Target, a helix-turn-helix type 11 domain-containing protein from Thermoprotei: MSERKTAKEIILEVLKKEKRPLSPKEIQKITGLNYNTIRGRLQDLKKAGLVVRTEKGWLYKEYAK

Starting nanobody: EVQLQASGGGFVQPGGSLRLSCAASGYIEGYNFMGWFRQAPGKEREFVSAITINGPGLTYYADSVKGRFTISRDNSKNTVYLQMNSLRAEDTATYYCAPLTVDYLLDGDGGIKYWGQGTQVTVSS

Folding the sequences together gives this model.
Amino acid sequence: MSERKTAKEIILEVLKKEKRPLSPKEIQKITGLNYNTIRGRLQDLKKAGLVVRTEKGWLYKEYAK
Amino acid sequence: EVQLQASGGGFVQPGGSLRLSCAASGYIEGYNFMGWFRQAPGKEREFVSAITINGPGLTYYADSVKGRFTISRDNSKNTVYLQMNSLRAEDTATYYCAPLTVDYLLDGDGGIKYWGQGTQVTVSS
């Protein structure tokens, strides 16, 4: 049985690997996740303190200075 | 129509290595990953590994192959590779590549529609 992933985990991994701000559309182009799902999960990740919204897009918190 | 050609299989002793290649022609909207699967005689096809076809190259592995197999891609050749090291008898199977949707990773649904011909890997003990 393959290991299952959540949309939040996939989005966070994209942001960790890209090391730059990404828009929800850029995340969709990489992953194929539903656009509204991406937007909702980004808000959840922000509430959890794992990502930040910048003027250039969404960024993994550890890369924000 | 997409065409998938898996190649690079062969006979190898336990502990040996092989590198599989998957050349794809064509594009399927919504299929953002390429995956490797394998099927041993009398068993169901099982997931081995996956990589995103664009962006930063997110990789995923079945637990049985983590640390031994490495998936990679060459975007200039539209080709995905599976480097198999430390091979074991239980890795003996026909290996297939197939495009995947993200839904496969989310739900485990076997909605794989596009299969190429496989390549045989035999690890003799």
């Amino acid at each position: 049985m393959s290991e299952r992933k959540t949309a939040k985990e996939i989005i966070l991994e994209v942001l960790k690997k890209e090391k730059r701000p990404l828009s929800p559309k850029e995340i969709q182009k990489i992953t194929g996740l539903n656009y509204n799902t991406i937007r909702g999960r980004l808000q959840d990740l922000k509430k959890a303190g794992l990502v930040v919204r910048t003027e250039k897009g969404w960024l993994y918190k550890e890369y924000a200075k | 129509e997409v065409q998938l050609q898996a190649s690079g299989g062969g006979f190898v002793q336990p502990g040996g290595s092989l590198r599989l290649s998957c050349a794809a022609s064509g594009y399927i909207e919504g299929y953002n990953f390429m995956g490797w699967f394998r099927q041993a005689p009398g068993k169901e096809r099982e997931f081995v590994s996956a990589i995103t076809i664009n962006g930063p190259g997110l990789t995923y592995y079945a637990d049985s192959v983590k640390g031994r197999f490495t998936i990679s891609r060459d975007n200039s050749k539209n080709t995905v590779y599976l480097q198999m090291n430390s091979l074991r008898a239980e890795d003996t199977a026909t290996y297939y590549c197939a495009p995947l949707t993200v839904d496969y990773l989310l739900d485990g649904d076997g909605g794989i529609k596009y299969w190429g011909q496989g390549t045989q890997v035999t690890v003799s003990s």

The site spans the target's N-terminal tail, a helix bearing I10, E13, V14, K17 and E18, and the stretch from K29 to L33, where another helix ends in a loop. The nanobody meets it with its three binding loops, CDR1 to CDR3, and some framework. Residues are numbered sequentially along each chain, not by an antibody scheme.

All structures and binding effects here come from computational prediction, not measurement. Each variant edits the reference, the best binder so far, which at first is the starting nanobody.

## Lysine and valine in CDR2

What does P56→K + G57→V do? Predicted affinity falls sharply. In the reference, P56 rests against the target's K17, E18 and I30, while G57 only grazes K17. The variant cannot be placed reliably, so its contacts are unknown. Losing both a rigid proline and a flexible glycine may reshape the loop.

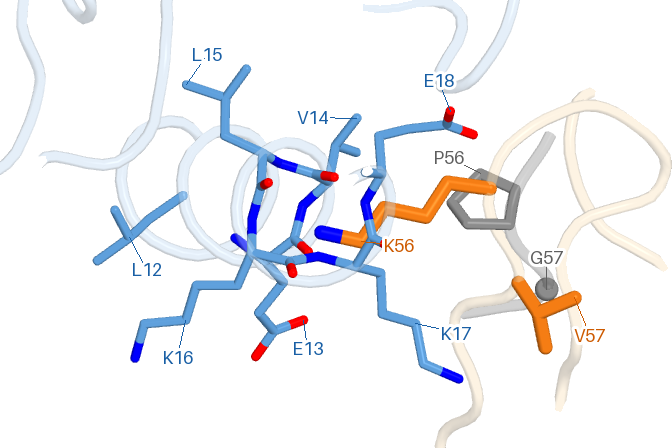
P56→K + G57→V overlaid on the reference pose near the target's V14, K17 and E18, with old side chains gray, new ones orange and target residues blue. In every panel, a dashed line is a polar contact in that particular model; the description keeps to bonds found in a majority of the models.

## Histidine and glutamate in CDR3

How does Y104→H + D107→E fare? It ranks worse, and its pose is uncertain. Y104 has no stable target contact in the reference, while D107 makes a backbone hydrogen bond with the target's R4. Glutamate keeps the charge, so these contacts offer no clear explanation.

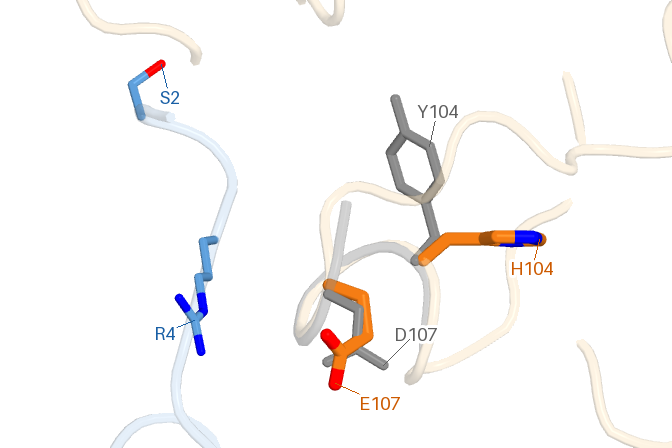
Y104→H + D107→E beside the target's S2 and R4.

## Edits in CDR1 and CDR2

What about N32→L + L58→K? Computed binding goes far down, with no dependable pose. The reference's N32 hydrogen-bonds to the backbone of the target's K29 and lies against I30 and T31, while its L58 sits on the target's E13, V14 and K17. Leucine's side chain cannot hydrogen-bond, and lysine brings charge to a partly nonpolar patch, so either could be responsible.

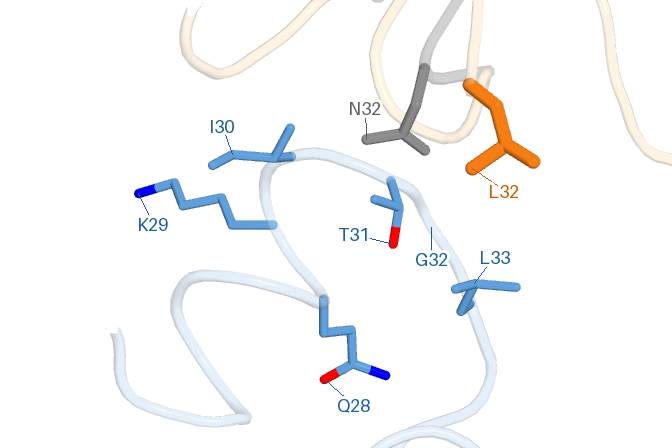
N32→L overlaid on the reference pose near the target's K29, I30 and T31.

## Neighbours in CDR2

And G57→W + L58→K? This is expected to reduce affinity greatly, and the pose is again unresolved. Tryptophan adds bulk where glycine brushes the target's K17. L58→K now appears in two poor variants, suggesting that lysine is ill suited beside the target's V14 and K17, though it is never tested alone.

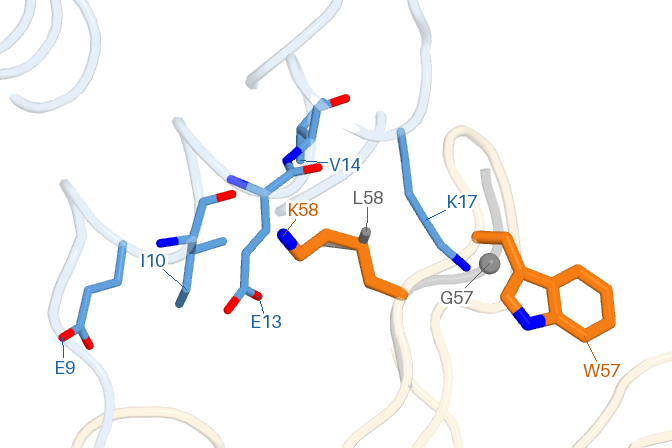
G57→W + L58→K overlaid on the reference pose near the target's E13, V14 and K17.

## At the edges of the interface

What comes of G55→N + Y104→W? The pair is expected to hurt. In CDR2, G55 skims the target's E18 and I30, whereas asparagine skims only I30. In CDR3, the new tryptophan just reaches the target's E3. Such faint changes do not explain the result.

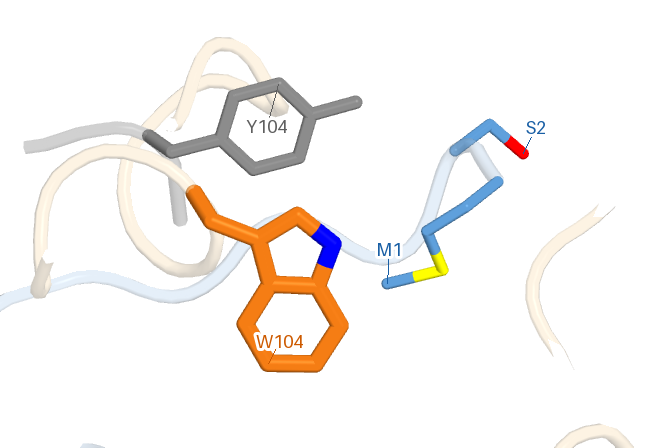
Y104→W near the target's M1 and S2.

## Two serines

What happens with E29→S + T52→S? Predicted affinity holds about level, and the reference stays. The binder's position 29, in CDR1, has no lasting contact either way. In CDR2, serine gives up threonine's light touch on the target's I30, and L58 loses its packing against the target's K17. These losses appear tolerable.

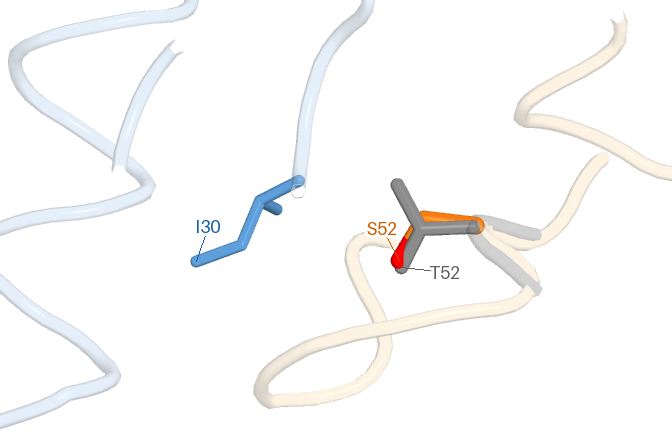
T52→S near the target's I30.

## Arginine and proline in CDR3

Where does D107→R + K113→P rank? About even with the reference, which is kept. Arginine only brushes the target's R4, losing D107's backbone hydrogen bond, and position 113 has no steady contact before or after. Neither that bond nor the negative charge seems essential.

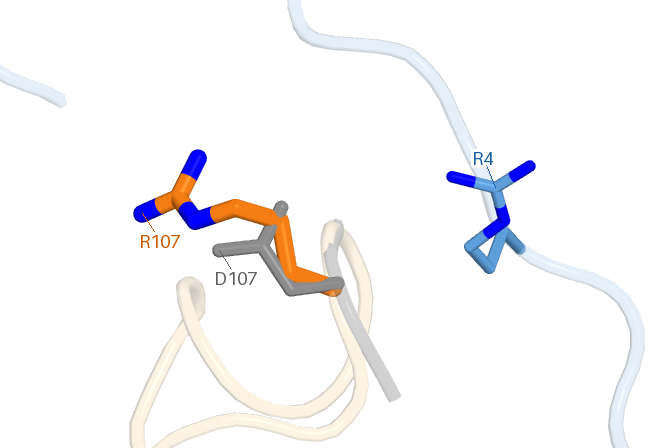
D107→R beside the target's R4.

## Two amides

How does F33→N + P56→Q compare? Computed binding goes down. CDR1 loses F33's slight contact with the target's T31. Q56 still lies against the target's K17 and E18 and adds a backbone hydrogen bond with E18, but leaves I30. Although the binder's L106 gains the target's I10, the loss of nonpolar contact at I30, or of the phenylalanine ring, may matter more.

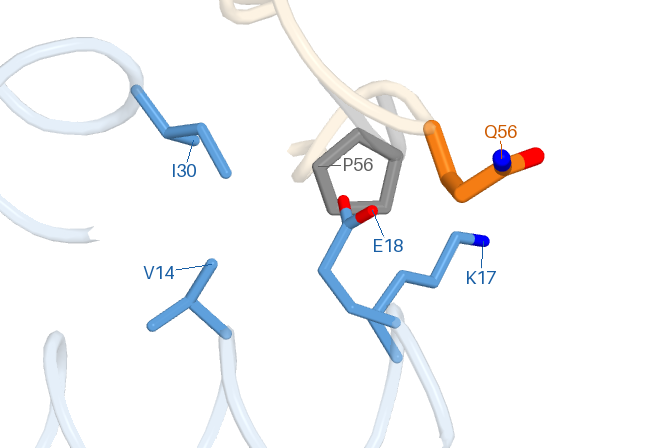
P56→Q among the target's V14, K17, E18 and I30.

## Edits across CDR2 and CDR3

What is the effect of P56→Q + L58→F + G108→D? The variant ranks worse and has no trustworthy pose. It removes the proline, puts a large ring where leucine meets the target's E13, V14 and K17, and charges a position that grazes the target's S2 and R4. Their effects cannot be separated.

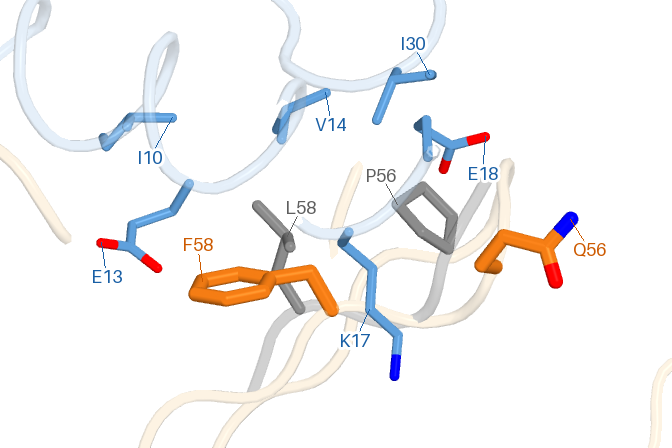
P56→Q and L58→F near the target's E13, V14, K17, E18 and I30.

## Phenylalanine and arginine in CDR3

What does L105→F + D107→R bring? Predicted affinity rises, and this variant becomes the reference. F105 keeps leucine's backbone-to-backbone hydrogen bond with the target's K5 and adds packing against E3 and K5, whose aliphatic stems can support a ring. R107 only grazes the target's R4, but the binder's L106 gains a backbone hydrogen bond with R4 and contact with the target's L33. Since D107→R appeared in a neutral pair, phenylalanine is the likelier contributor, though it is not isolated.

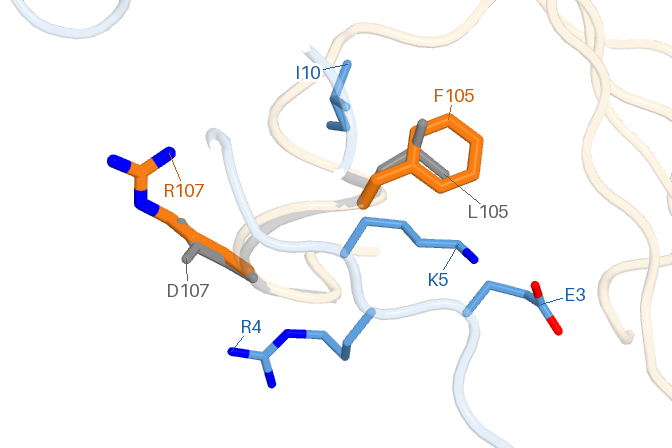
L105→F + D107→R beside the target's E3, R4 and K5.

## Tyrosine and glutamine in CDR3

How does V102→Y + R107→Q turn out? It ranks far worse, and no convincing pose emerges. V102 makes a compact nonpolar contact with the target's L33, where tyrosine may be too large. R107 hardly meets the target, which makes position 102 the stronger suspect.

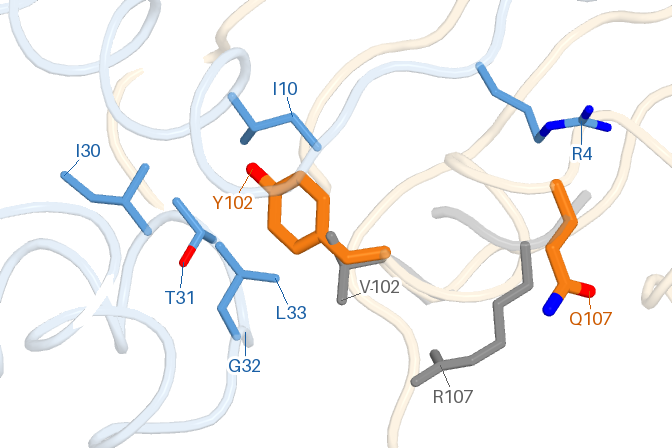
V102→Y + R107→Q near the target's R4, T31 and L33.

## Two branched side chains

What follows from F33→V + L106→T? The edits are expected to hurt badly, and the binding arrangement is uncertain. The reference's L106 nestles against the target's T6, A7 and L33, a pocket that shorter, polar threonine would probably fill poorly. F33 only skims the target's T31, but its ring could support the nanobody's own loops.

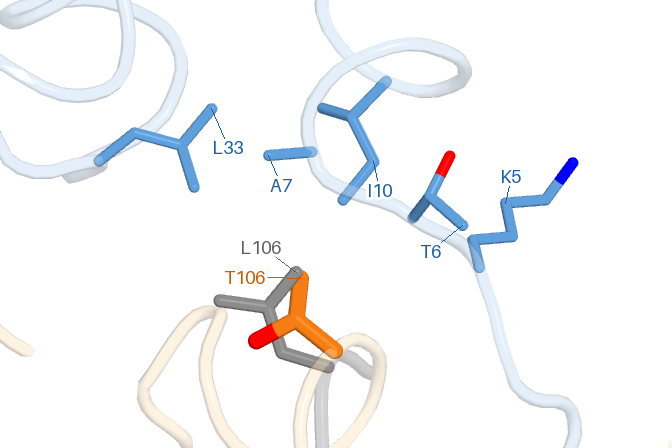
L106→T near the target's T6, A7, I10 and L33.

## Histidine and lysine

What about N32→H + F105→K? Predicted affinity falls steeply, without a reliable pose. Histidine is bulkier than the asparagine that bonds to the target's K29 backbone. Lysine removes the ring lying on the target's E3 and K5 and puts like charge beside K5. Either could contribute.

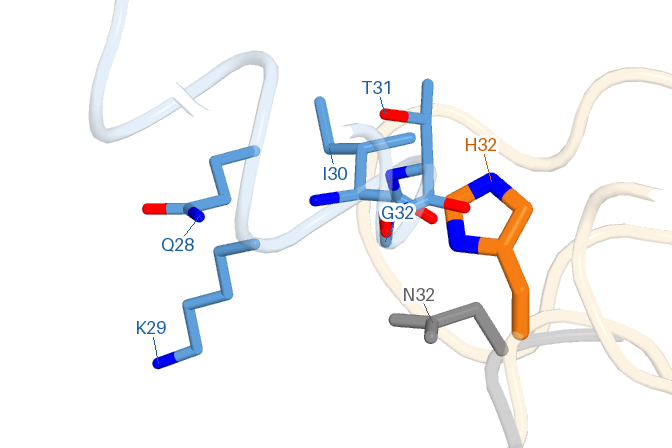
N32→H overlaid on the reference pose near the target's K29, I30 and T31.

## Serine and arginine

What does N32→S + N54→R do? It is expected to enhance affinity, and both edits join the reference. S32 hydrogen-bonds to the target's backbone at T31 and G32 rather than K29, and still leans on T31. In CDR2, N54 only brushes the target's K29 and I30, whereas R54 lies along K29 and bonds to its backbone. Helix ends expose backbone carbonyls, which plausibly suits these two hydrogen-bond donors.

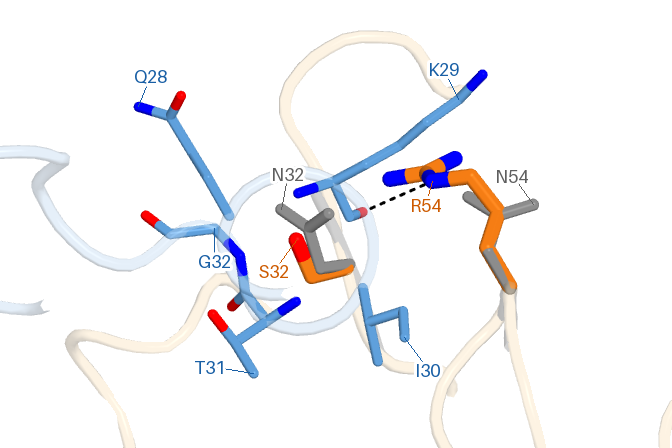
N32→S + N54→R beside the target's K29, I30, T31 and G32.

## An edit in each loop

Where does S32→N + R54→V + F105→L land? It ranks worse. N32 bonds to the target's backbone at K29 and I30, while V54 trades arginine's bond to K29 for packing on I30. L105 keeps its backbone bond with the target's K5 but lacks the ring's packing. Elsewhere, L58 gains the target's V14, but Y60 loses packing on the target's E13, as does L106 on L33. This fits the earlier gains without singling out an edit.

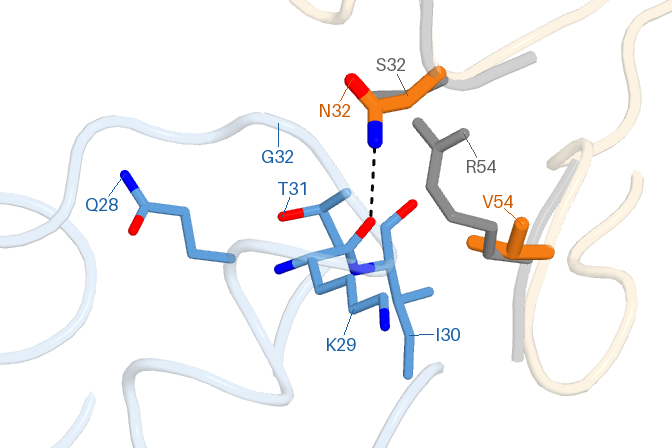
S32→N and R54→V near the target's K29, I30 and T31.

## Three edits within CDR2

How does T52→L + G57→D + L58→V fare? Computed binding goes up, making this the new reference. L52, like threonine, rests on the target's I30, and D57 only grazes K17, as glycine does. V58 meets the target's E13, V14 and K17, where the previous reference's leucine packs against E13 alone.

The binder's P56 also gains the target's V14, and framework F37 and W115 reach the target's M1. Meanwhile S32 loses its bond to the target's G32, and Y60 its bond and packing with E13. Smaller valine may let the loop sit closer to the helix, but the credit belongs to the set.

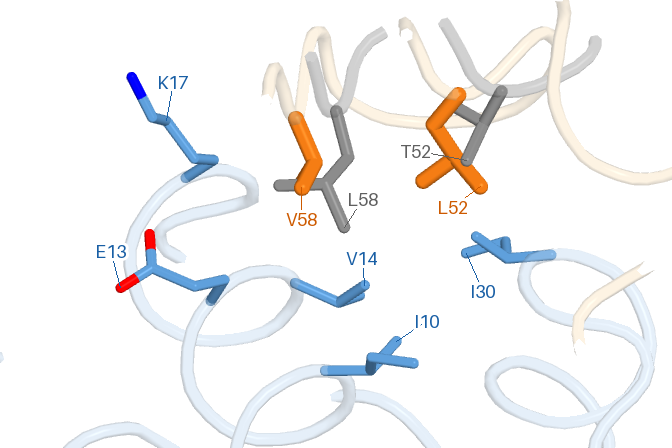
T52→L and L58→V near the target's E13, V14, K17 and I30.

## Tyrosine and two prolines

What comes of I28→P + S32→Y + T101→P? It is expected to reduce affinity. Y32 lies against the target's T31 and G32 but lacks serine's bond to the T31 backbone. R54 also loses its bond to the target's K29, and F37 and W115 part from the target's M1. Neither proline, in CDR1 or CDR3, makes a steady contact, though both could alter loop shape.

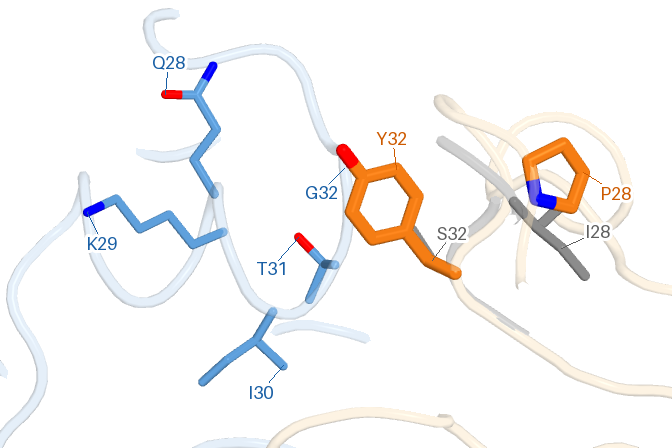
I28→P and S32→Y near the target's K29, T31 and G32.

## What this target favors

The best design carries N32→S + T52→L + N54→R + G57→D + L58→V + L105→F + D107→R. It ranks far better than the start, with a confidently predicted interface.

Its sequence: EVQLQASGGGFVQPGGSLRLSCAASGYIEGYSFMGWFRQAPGKEREFVSAILIRGPDVTYYADSVKGRFTISRDNSKNTVYLQMNSLRAEDTATYYCAPLTVDYFLRGDGGIKYWGQGTQVTVSS

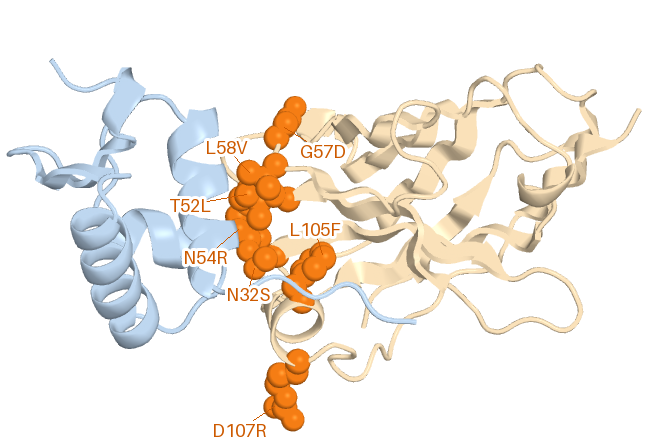
The final complex, with the target pale blue, the binder pale orange and side chains that differ from the start as orange spheres.

At the target's helix end, the predictions favor hydrogen-bond donors that reach the backbone: small S32 for T31 and long R54 for K29. Over the target's E13, V14, K17, E18 and I30, they favor modest nonpolar side chains, supplied by the binder's L52, P56 and V58.

In CDR3, they favor aliphatic V102 and L106 against the target's L33, with L106 also covering T6 and A7. An aromatic ring at 105 suits the target's E3 and K5 while the backbone pairs with K5. The binder's F37, R45, F47, Y60, Y104 and W115 add packing along the target's tail.

The predictions argue against bulk at binder positions 32 and 102, lysine at 58 or 105, threonine at 106, and replacing F33, P56 or Y104. Because edits always come in groups, these preferences are inferences rather than isolated effects.